# Mutating a minibinder against a nematode immunoglobulin I-set domain

The binder covered a face of beta strands on an immunoglobulin I-set domain-containing protein from Onchocercidae. On this face, a hydrophobic patch of isoleucine and valine lay among positively charged side chains, beside an arginine-rich loop.

Target sequence: MVYDDLAGIEPKFLQNLKYDEIYDCLQLACHVSGYPIPYVTFHFRNRRITSNQRINIDRKNDWWILRINNCTVDDEGKYIAVARNRIGRVISSCSVILSNKDPTTYIADV

Starting minibinder, 84 residues: GGVILTDDNVTYRIYLNEDALVEDTDTGEEYVLNGEKDGDTKTYSYMDENDTVYSATKTSDKKLSKKELAEMALEVIKAYLANQ

Here is the predicted structure of the unmutated complex.
Amino acid sequence: MVYDDLAGIEPKFLQNLKYDEIYDCLQLACHVSGYPIPYVTFHFRNRRITSNQRINIDRKNDWWILRINNCTVDDEGKYIAVARNRIGRVISSCSVILSNKDPTTYIADV
Amino acid sequence: GGVILTDDNVTYRIYLNEDALVEDTDTGEEYVLNGEKDGDTKTYSYMDENDTVYSATKTSDKKLSKKELAEMALEVIKAYLANQ
Repeated sequence: MVYDDLAGIEPKFLQNLKYDEIYDCLQLACHVSGYPIPYVTFHFRNRRITSNQRINIDRKNDWWILRINNCTVDDEGKYIAVARNRIGRVISSCSVILSNKDPTTYIADV
Repeated sequence: GGVILTDDNVTYRIYLNEDALVEDTDTGEEYVLNGEKDGDTKTYSYMDENDTVYSATKTSDKKLSKKELAEMALEVIKAYLANQ
């Protein structure tokens, strides 16, 4: 492996952060490699996103998935993923524009 | 990876795409900045816990180098830190 790594491999996005809108759910996902296995955090409006009743963060086979249920226009904007291990860090972002909104939710606020 | 900048005996590592991640290499503290480009104008911004926004903006008809972008990102974080 590369000589400048101290017994590991810096993180790399095998697939950059991308989103899909599935009904009223916003799903953001990225695919990350590296050794030791990298840890991913998601950020929106400069704040780290944490799981709650509406928001789920999951890891499956080196895929990191952020799911936001009942999404609204307030969830539109830039999301940033940070992948890190003790070797290094890498970032990826995507900008979310929602088109499939519940008609009874904030349509009038646009 | 990243661009290494030293300021006042603090070493930072700045990771760049359209956005930026500034790491204080001594403490491990990380700052995630939004990057925007509007025509020839580049802006980095950081919002603290109180919704105060710190930003740096540069307009250039030439593509900014990685060092120039890293310096912009660090300028934002230094402004934030100076107000703590």

All structures and binding outcomes described here were computed, and none came from an assay.

In the starting model, binder Asp19 paired with target Lys78, while binder Glu23 and Glu30 paired with target Arg89. Binder Leu21 and Val32 rested on target Ile91 and Ile80, respectively, and binder residues 47 to 49 made backbone hydrogen bonds to the target loop at Asn46 and Arg47. Each design was compared with its parent sequence, the best one found up to that point.

## E36D and M47R

Together, E36D and M47R were predicted to strengthen binding, and both entered the parent sequence. Binder Arg47 kept methionine's backbone hydrogen bond to target Asn46 but gave up its packing against the loop, while binder Tyr46 settled against that asparagine. Binder Asp36 lost a marginal contact with target Lys78, and binder Asp51 lost its salt bridge to target Arg47. These contacts did not readily explain the gain.

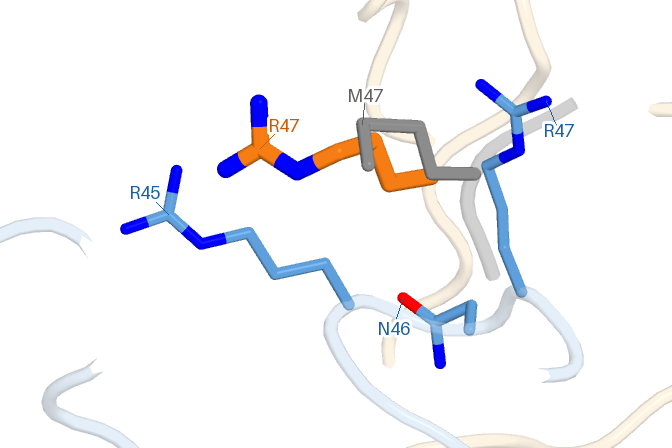
M47R near target Arg45, Asn46 and Arg47, with the old side chain in gray, the new one in orange and target residues in blue. In every panel, a dashed line is a polar contact in that particular model; the text follows the consensus of the predictions, so the two can differ.

## S45T

S45T was predicted to be tolerated, and the parent sequence stayed as it was. Serine and threonine on the binder's fifth strand both only grazed target Asn46, so the added methyl group probably had little to act on.

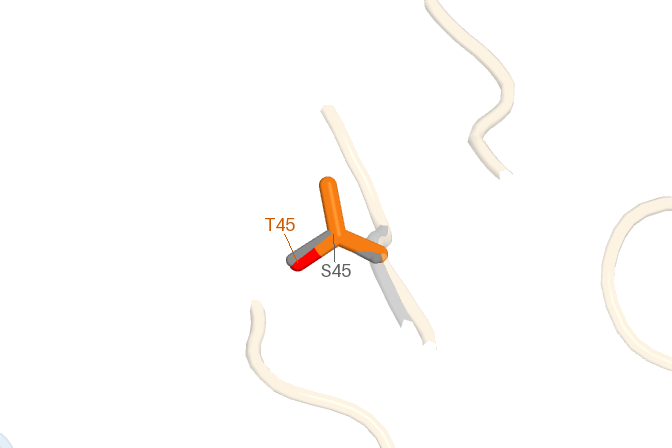
S45T, with no target residue near enough to be drawn.

## G2S and R47Q

The design with G2S and R47Q was predicted to bind far more weakly. Binder position 2 made no lasting target contact with either side chain. Binder Gln47 kept the backbone hydrogen bond to target Asn46 and packed against it, while binder Tyr46 lost its contact there. Arginine may have supported a better arrangement at this loop, although neither mutation was tried alone.

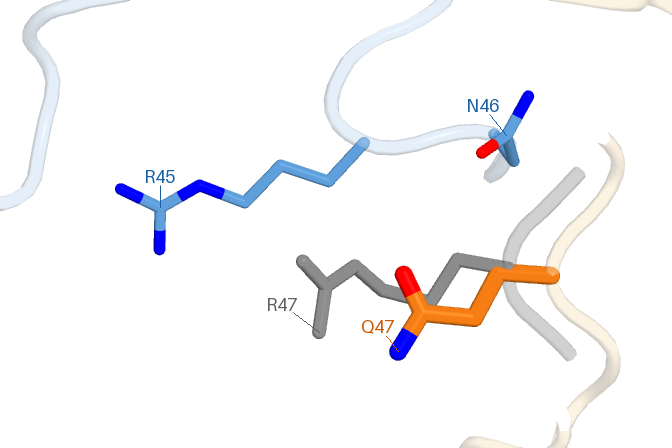
R47Q beside target Arg45 and Asn46.

## E18R, D19L and E30V

Combining E18R, D19L and E30V was predicted to be severely damaging. In the parent sequence, Glu18 and Asp19 formed salt bridges with target Lys78, and Glu30 did so with target Arg84 and Arg89. The mutant could not be placed reliably on the target. Removing three acids and adding an arginine plausibly spoiled the charge match with this basic surface.

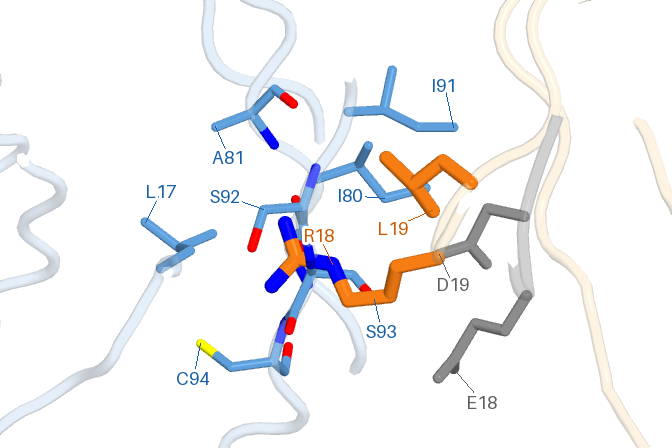
D19L and E18R laid onto the parent's pose, with target residues including Ile80, Ile91 and Ser93.

## Y15W, D19F and E23G

A large loss of binding was predicted for Y15W, D19F and E23G, and no dependable binding position emerged. Binder Tyr15 had lain against target Arg89, with binder Glu23 pairing with its charge. Phenylalanine could reproduce neither the salt bridge from binder Asp19 to target Lys78 nor its hydrogen bond to target Ser93. Lost charge and added bulk may both have contributed.

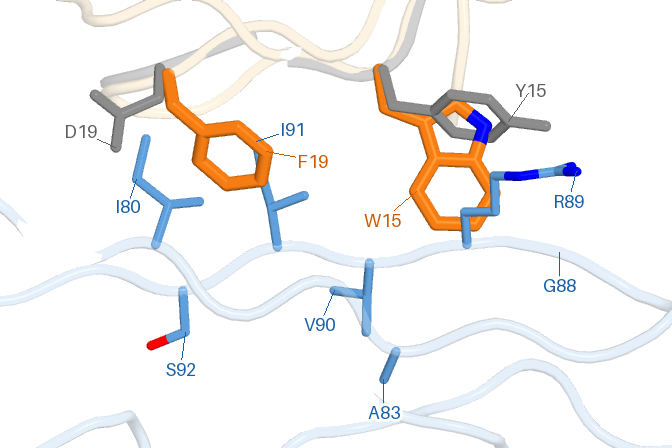
D19F and Y15W superimposed on the parent's pose, near target Ile80, Arg89 and Ile91.

## L21M, E23N and V32L

L21M, E23N and V32L were predicted to weaken binding greatly. Binder Met21 still touched target Arg89 but lost target Ile91, and binder Asn23 offered that arginine a hydrogen bond in place of a salt bridge. Binder Leu32 traded target Ile80 for Val82 and lost the backbone hydrogen bond to target Asn46. Fairly mild substitutions thus appeared to loosen several parts of the interface at once.

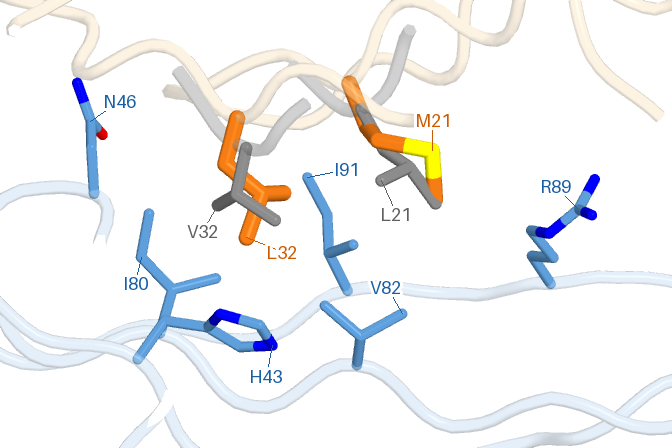
V32L and L21M among target His43, Asn46, Ile80, Val82, Arg89 and Ile91.

## N17L and L21F

Pairing N17L with L21F was predicted to be highly damaging, leaving the binder's placement uncertain. Binder Asn17 and Leu21 had both packed against target Ile91, and the asparagine had also hydrogen-bonded to its backbone. A leucine side chain cannot make that bond, and the rigid phenylalanine ring may have fitted poorly nearby.

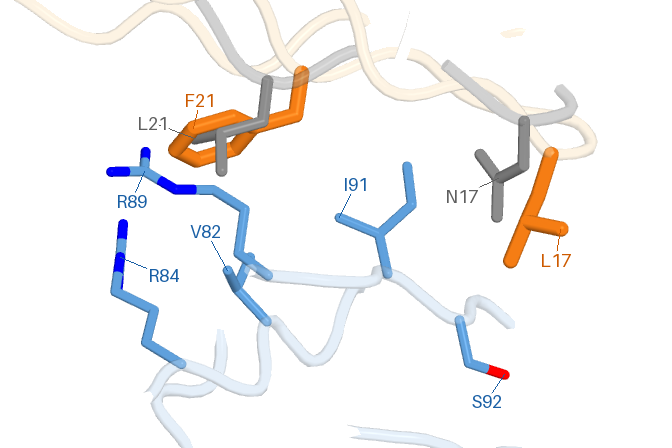
L21F and N17L with target Val82, Arg84, Arg89, Ile91 and Ser92.

## R47K and E49D

R47K with E49D was predicted to weaken binding, although both mutations preserved charge. Binder Asp49 gained a salt bridge and a backbone hydrogen bond to target Arg47. However, target Asn46 lost its backbone hydrogen bonds from binder positions 32 and 47, and packed against binder Lys47 instead of Tyr46. The losses around this asparagine seemed to outweigh the new ion pair.

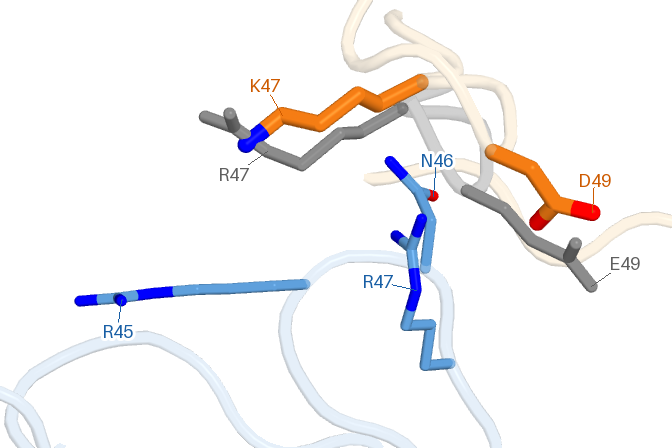
R47K and E49D along target Arg45, Asn46 and Arg47.

## V10I

Predicted binding was essentially unchanged by V10I, which was not carried forward. Neither side chain at this site on the binder's second strand engaged the target consistently.

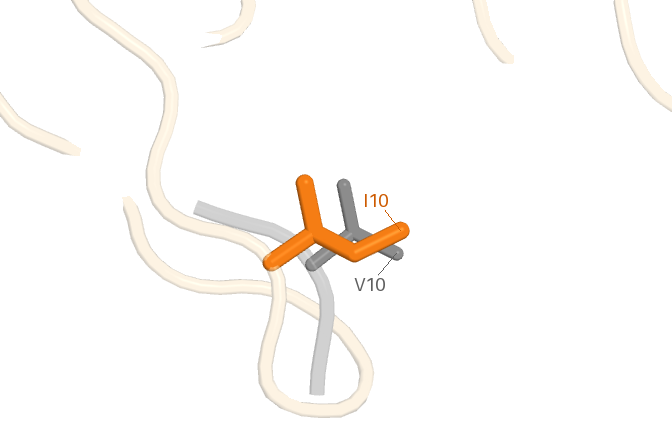
V10I, with no target residue within drawing range.

## A20I

On its own, A20I was predicted to weaken binding sharply. Binder Ala20 had only brushed target Ile91, yet with isoleucine no reliable complex was obtained. A larger, branched side chain may have crowded the interface or displaced its binder neighbours, Asp19 and Leu21. A residue with little contact can still need to be small.

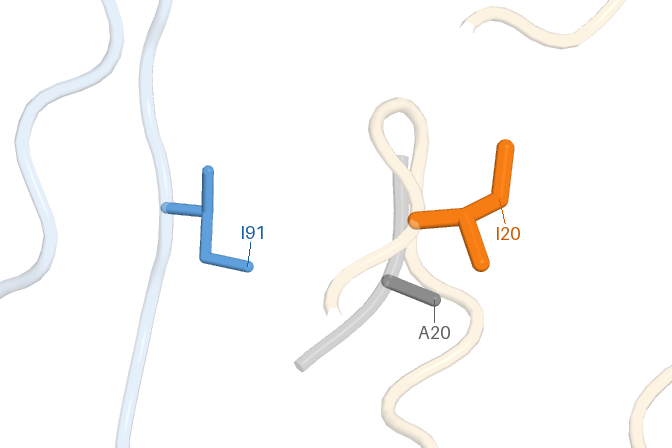
A20I next to target Ile91.

## N17L

N17L alone was predicted to be very damaging. Binder Leu17 still packed against target Ile91 but lacked the hydrogen bond to its backbone, and binder Glu30 stopped packing against target Arg89. Hydrophobic contact alone appeared insufficient here. This mutation could have accounted for the earlier result with L21F, leaving the effect of that phenylalanine unknown.

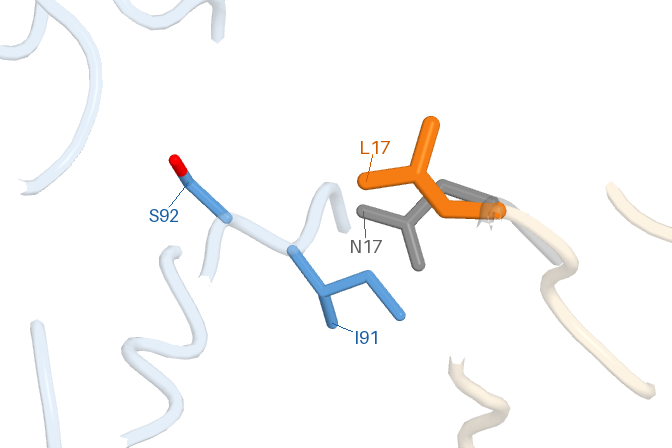
N17L beside target Ile91 and Ser92.

## E18V

The mutation E18V was predicted to be tolerated, but was not adopted. Binder Val18 barely reached target Lys78, with which the glutamate had formed a salt bridge. That bridge seemed dispensable, perhaps because binder Asp19 paired with the same lysine.

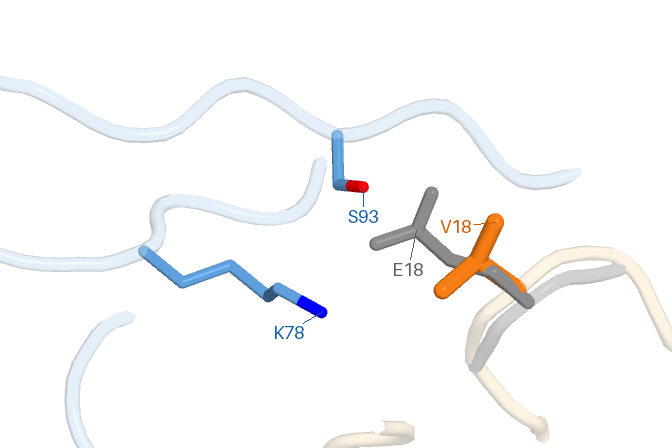
E18V near target Lys78 and Ser93.

## D19Q and L21Y

Much weaker binding was predicted for D19Q with L21Y, and the model gave no trustworthy placement. Glutamine removed the charge that binder Asp19 had presented to target Lys78. Tyrosine put a larger, partly polar ring where binder Leu21 had fitted against target Arg89 and Ile91. Either change could have been responsible.

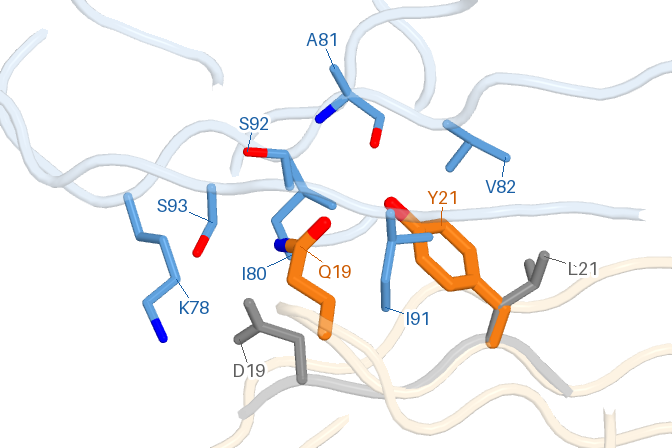
D19Q and L21Y laid onto the parent's pose, among target Lys78, Ile80, Val82, Ile91 and Ser93.

## N17H

N17H was predicted to be advantageous and joined the parent sequence. Binder His17 packed against both target Ile91 and Ser92. As with leucine, the hydrogen bond to the target backbone disappeared, as did the packing of binder Glu30 on target Arg89, so those losses alone could not explain leucine's result. A flat, polar ring with broader contact may have compensated where an aliphatic chain could not.

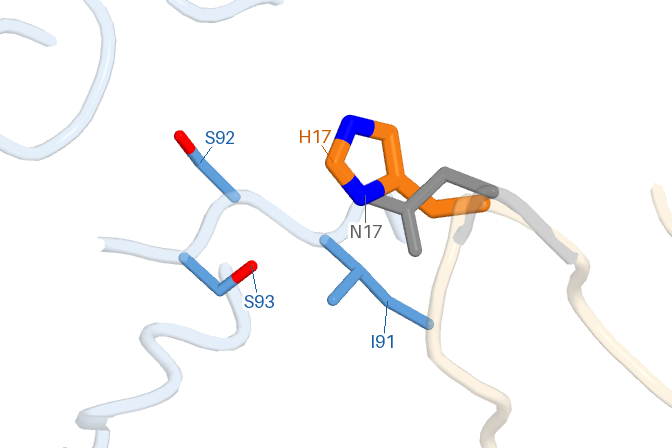
N17H against target Ile91, Ser92 and Ser93.

## E23N, D48E and E49M

Introducing E23N, D48E and E49M was predicted to be strongly damaging. Binder position 23 lost its salt bridge to target Arg89, and position 48 lost its backbone hydrogen bond to target Arg47. Binder Met49, like the glutamate before it, hardly met the target. A new contact between binder Val32 and target Val82 apparently did not offset the losses at the two arginines.

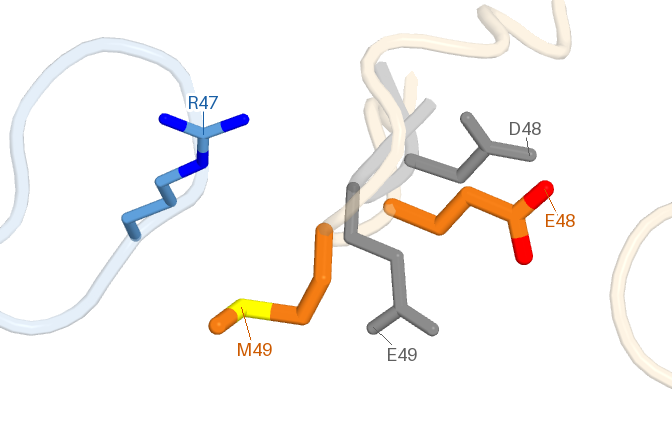
E49M and D48E near target Arg47.

## G2P, H17Y and E71K

G2P, H17Y and E71K were together predicted to strengthen binding, and all three were kept. Binder Tyr17 hydrogen-bonded to the backbone of target Arg89 and lay against target Val90 and Ile91. Binder Leu21 shifted its contact from target Arg89 to Val82, which binder Val32 also reached. Tyrosine was the likeliest contributor, since binder positions 2 and 71 had no stable target contacts, but indirect effects from those sites remained possible.

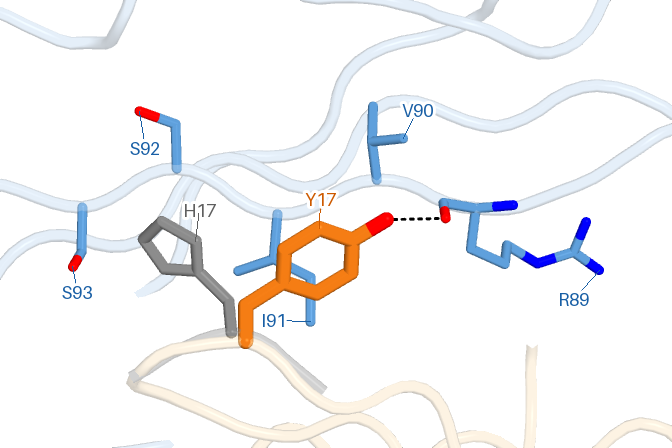
H17Y alongside the target segment from Arg89 to Ser93.

## P2G, Y17F and R47T

The combination of P2G, Y17F and R47T was predicted to weaken binding greatly. Binder Phe17 retained the packing on target Val90 and Ile91 but, lacking a hydroxyl, lost the bond to the backbone of target Arg89. Binder Thr47 kept its backbone bond to target Asn46, and Gly2 made no steady contact. Elsewhere, binder Tyr15 lost target Gly88, and binder Asn34 lost its hydrogen bond to target Asn46. The missing hydroxyl was a plausible cause, though it was not isolated.

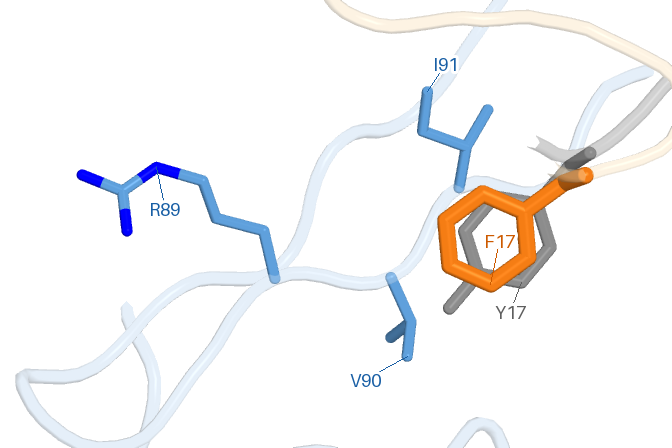
Y17F with target Arg89, Val90 and Ile91.

## N34I and E49D

For N34I with E49D, the prediction was a steep drop in binding. Binder Ile34 packed against target Arg45 and Asn46 instead of hydrogen-bonding to the latter, while binder Asp49 remained peripheral. Target Asn46 also lost its backbone bonds from binder Val32 and Arg47 and its packing with binder Tyr46. New hydrogen bonds from binder Ser45 and Arg47 to the loop suggested a rearranged, less favorable fit.

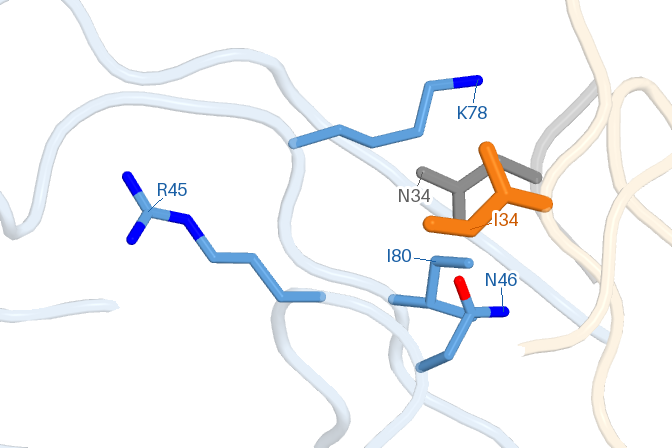
N34I among target Arg45, Asn46, Lys78 and Ile80.

## G2P, N17Y, E36D, M47R and E71K together

The best design carried these five mutations and was predicted to bind far more strongly than the starting sequence, with a confidently modelled interface.

Final sequence: GPVILTDDNVTYRIYLYEDALVEDTDTGEEYVLNGDKDGDTKTYSYRDENDTVYSATKTSDKKLSKKELAKMALEVIKAYLANQ

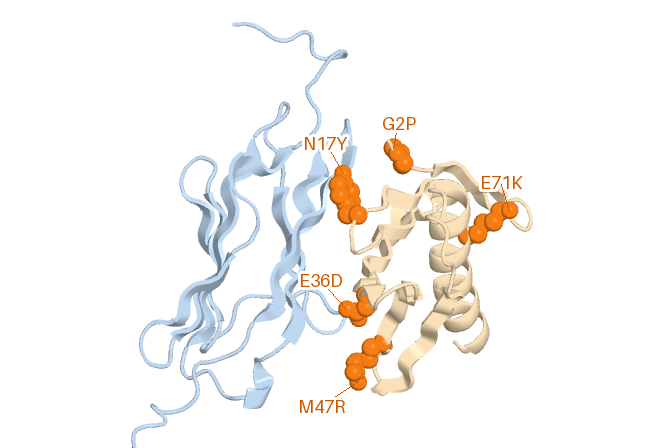
The whole final complex, with the target in pale blue, the binder in pale orange and side chains that differ from the start as orange spheres.

## What the predictions favored

The predictions favored acidic binder residues around a closely fitted hydrophobic centre. Binder Asp19 faced target Lys78 and Ser93, binder Glu23 faced target Arg89, and binder Glu30 bridged target Arg84 and Arg89. Binder Leu21 and Val32 covered the hydrophobic patch, with Tyr15 against target Gly88 and Arg89. These positions were only mutated in combinations, so their individual importance remained uncertain.

At binder position 17, a ring with a polar group was preferred, and the best design used tyrosine to combine packing with a hydrogen bond to the target backbone. Around target Asn46, the favored arrangement had backbone bonds from binder Val32 and Arg47, a hydrogen bond from binder Asn34 and packing from binder Tyr46.

Binder positions 10, 18 and 45 accepted the substitutions tried. The predictions argued against leucine at position 17, a bulky residue at position 20, combinations that removed the acids at positions 19, 23 or 30, and changes that traded the hydrogen bonds around target Asn46 for packing.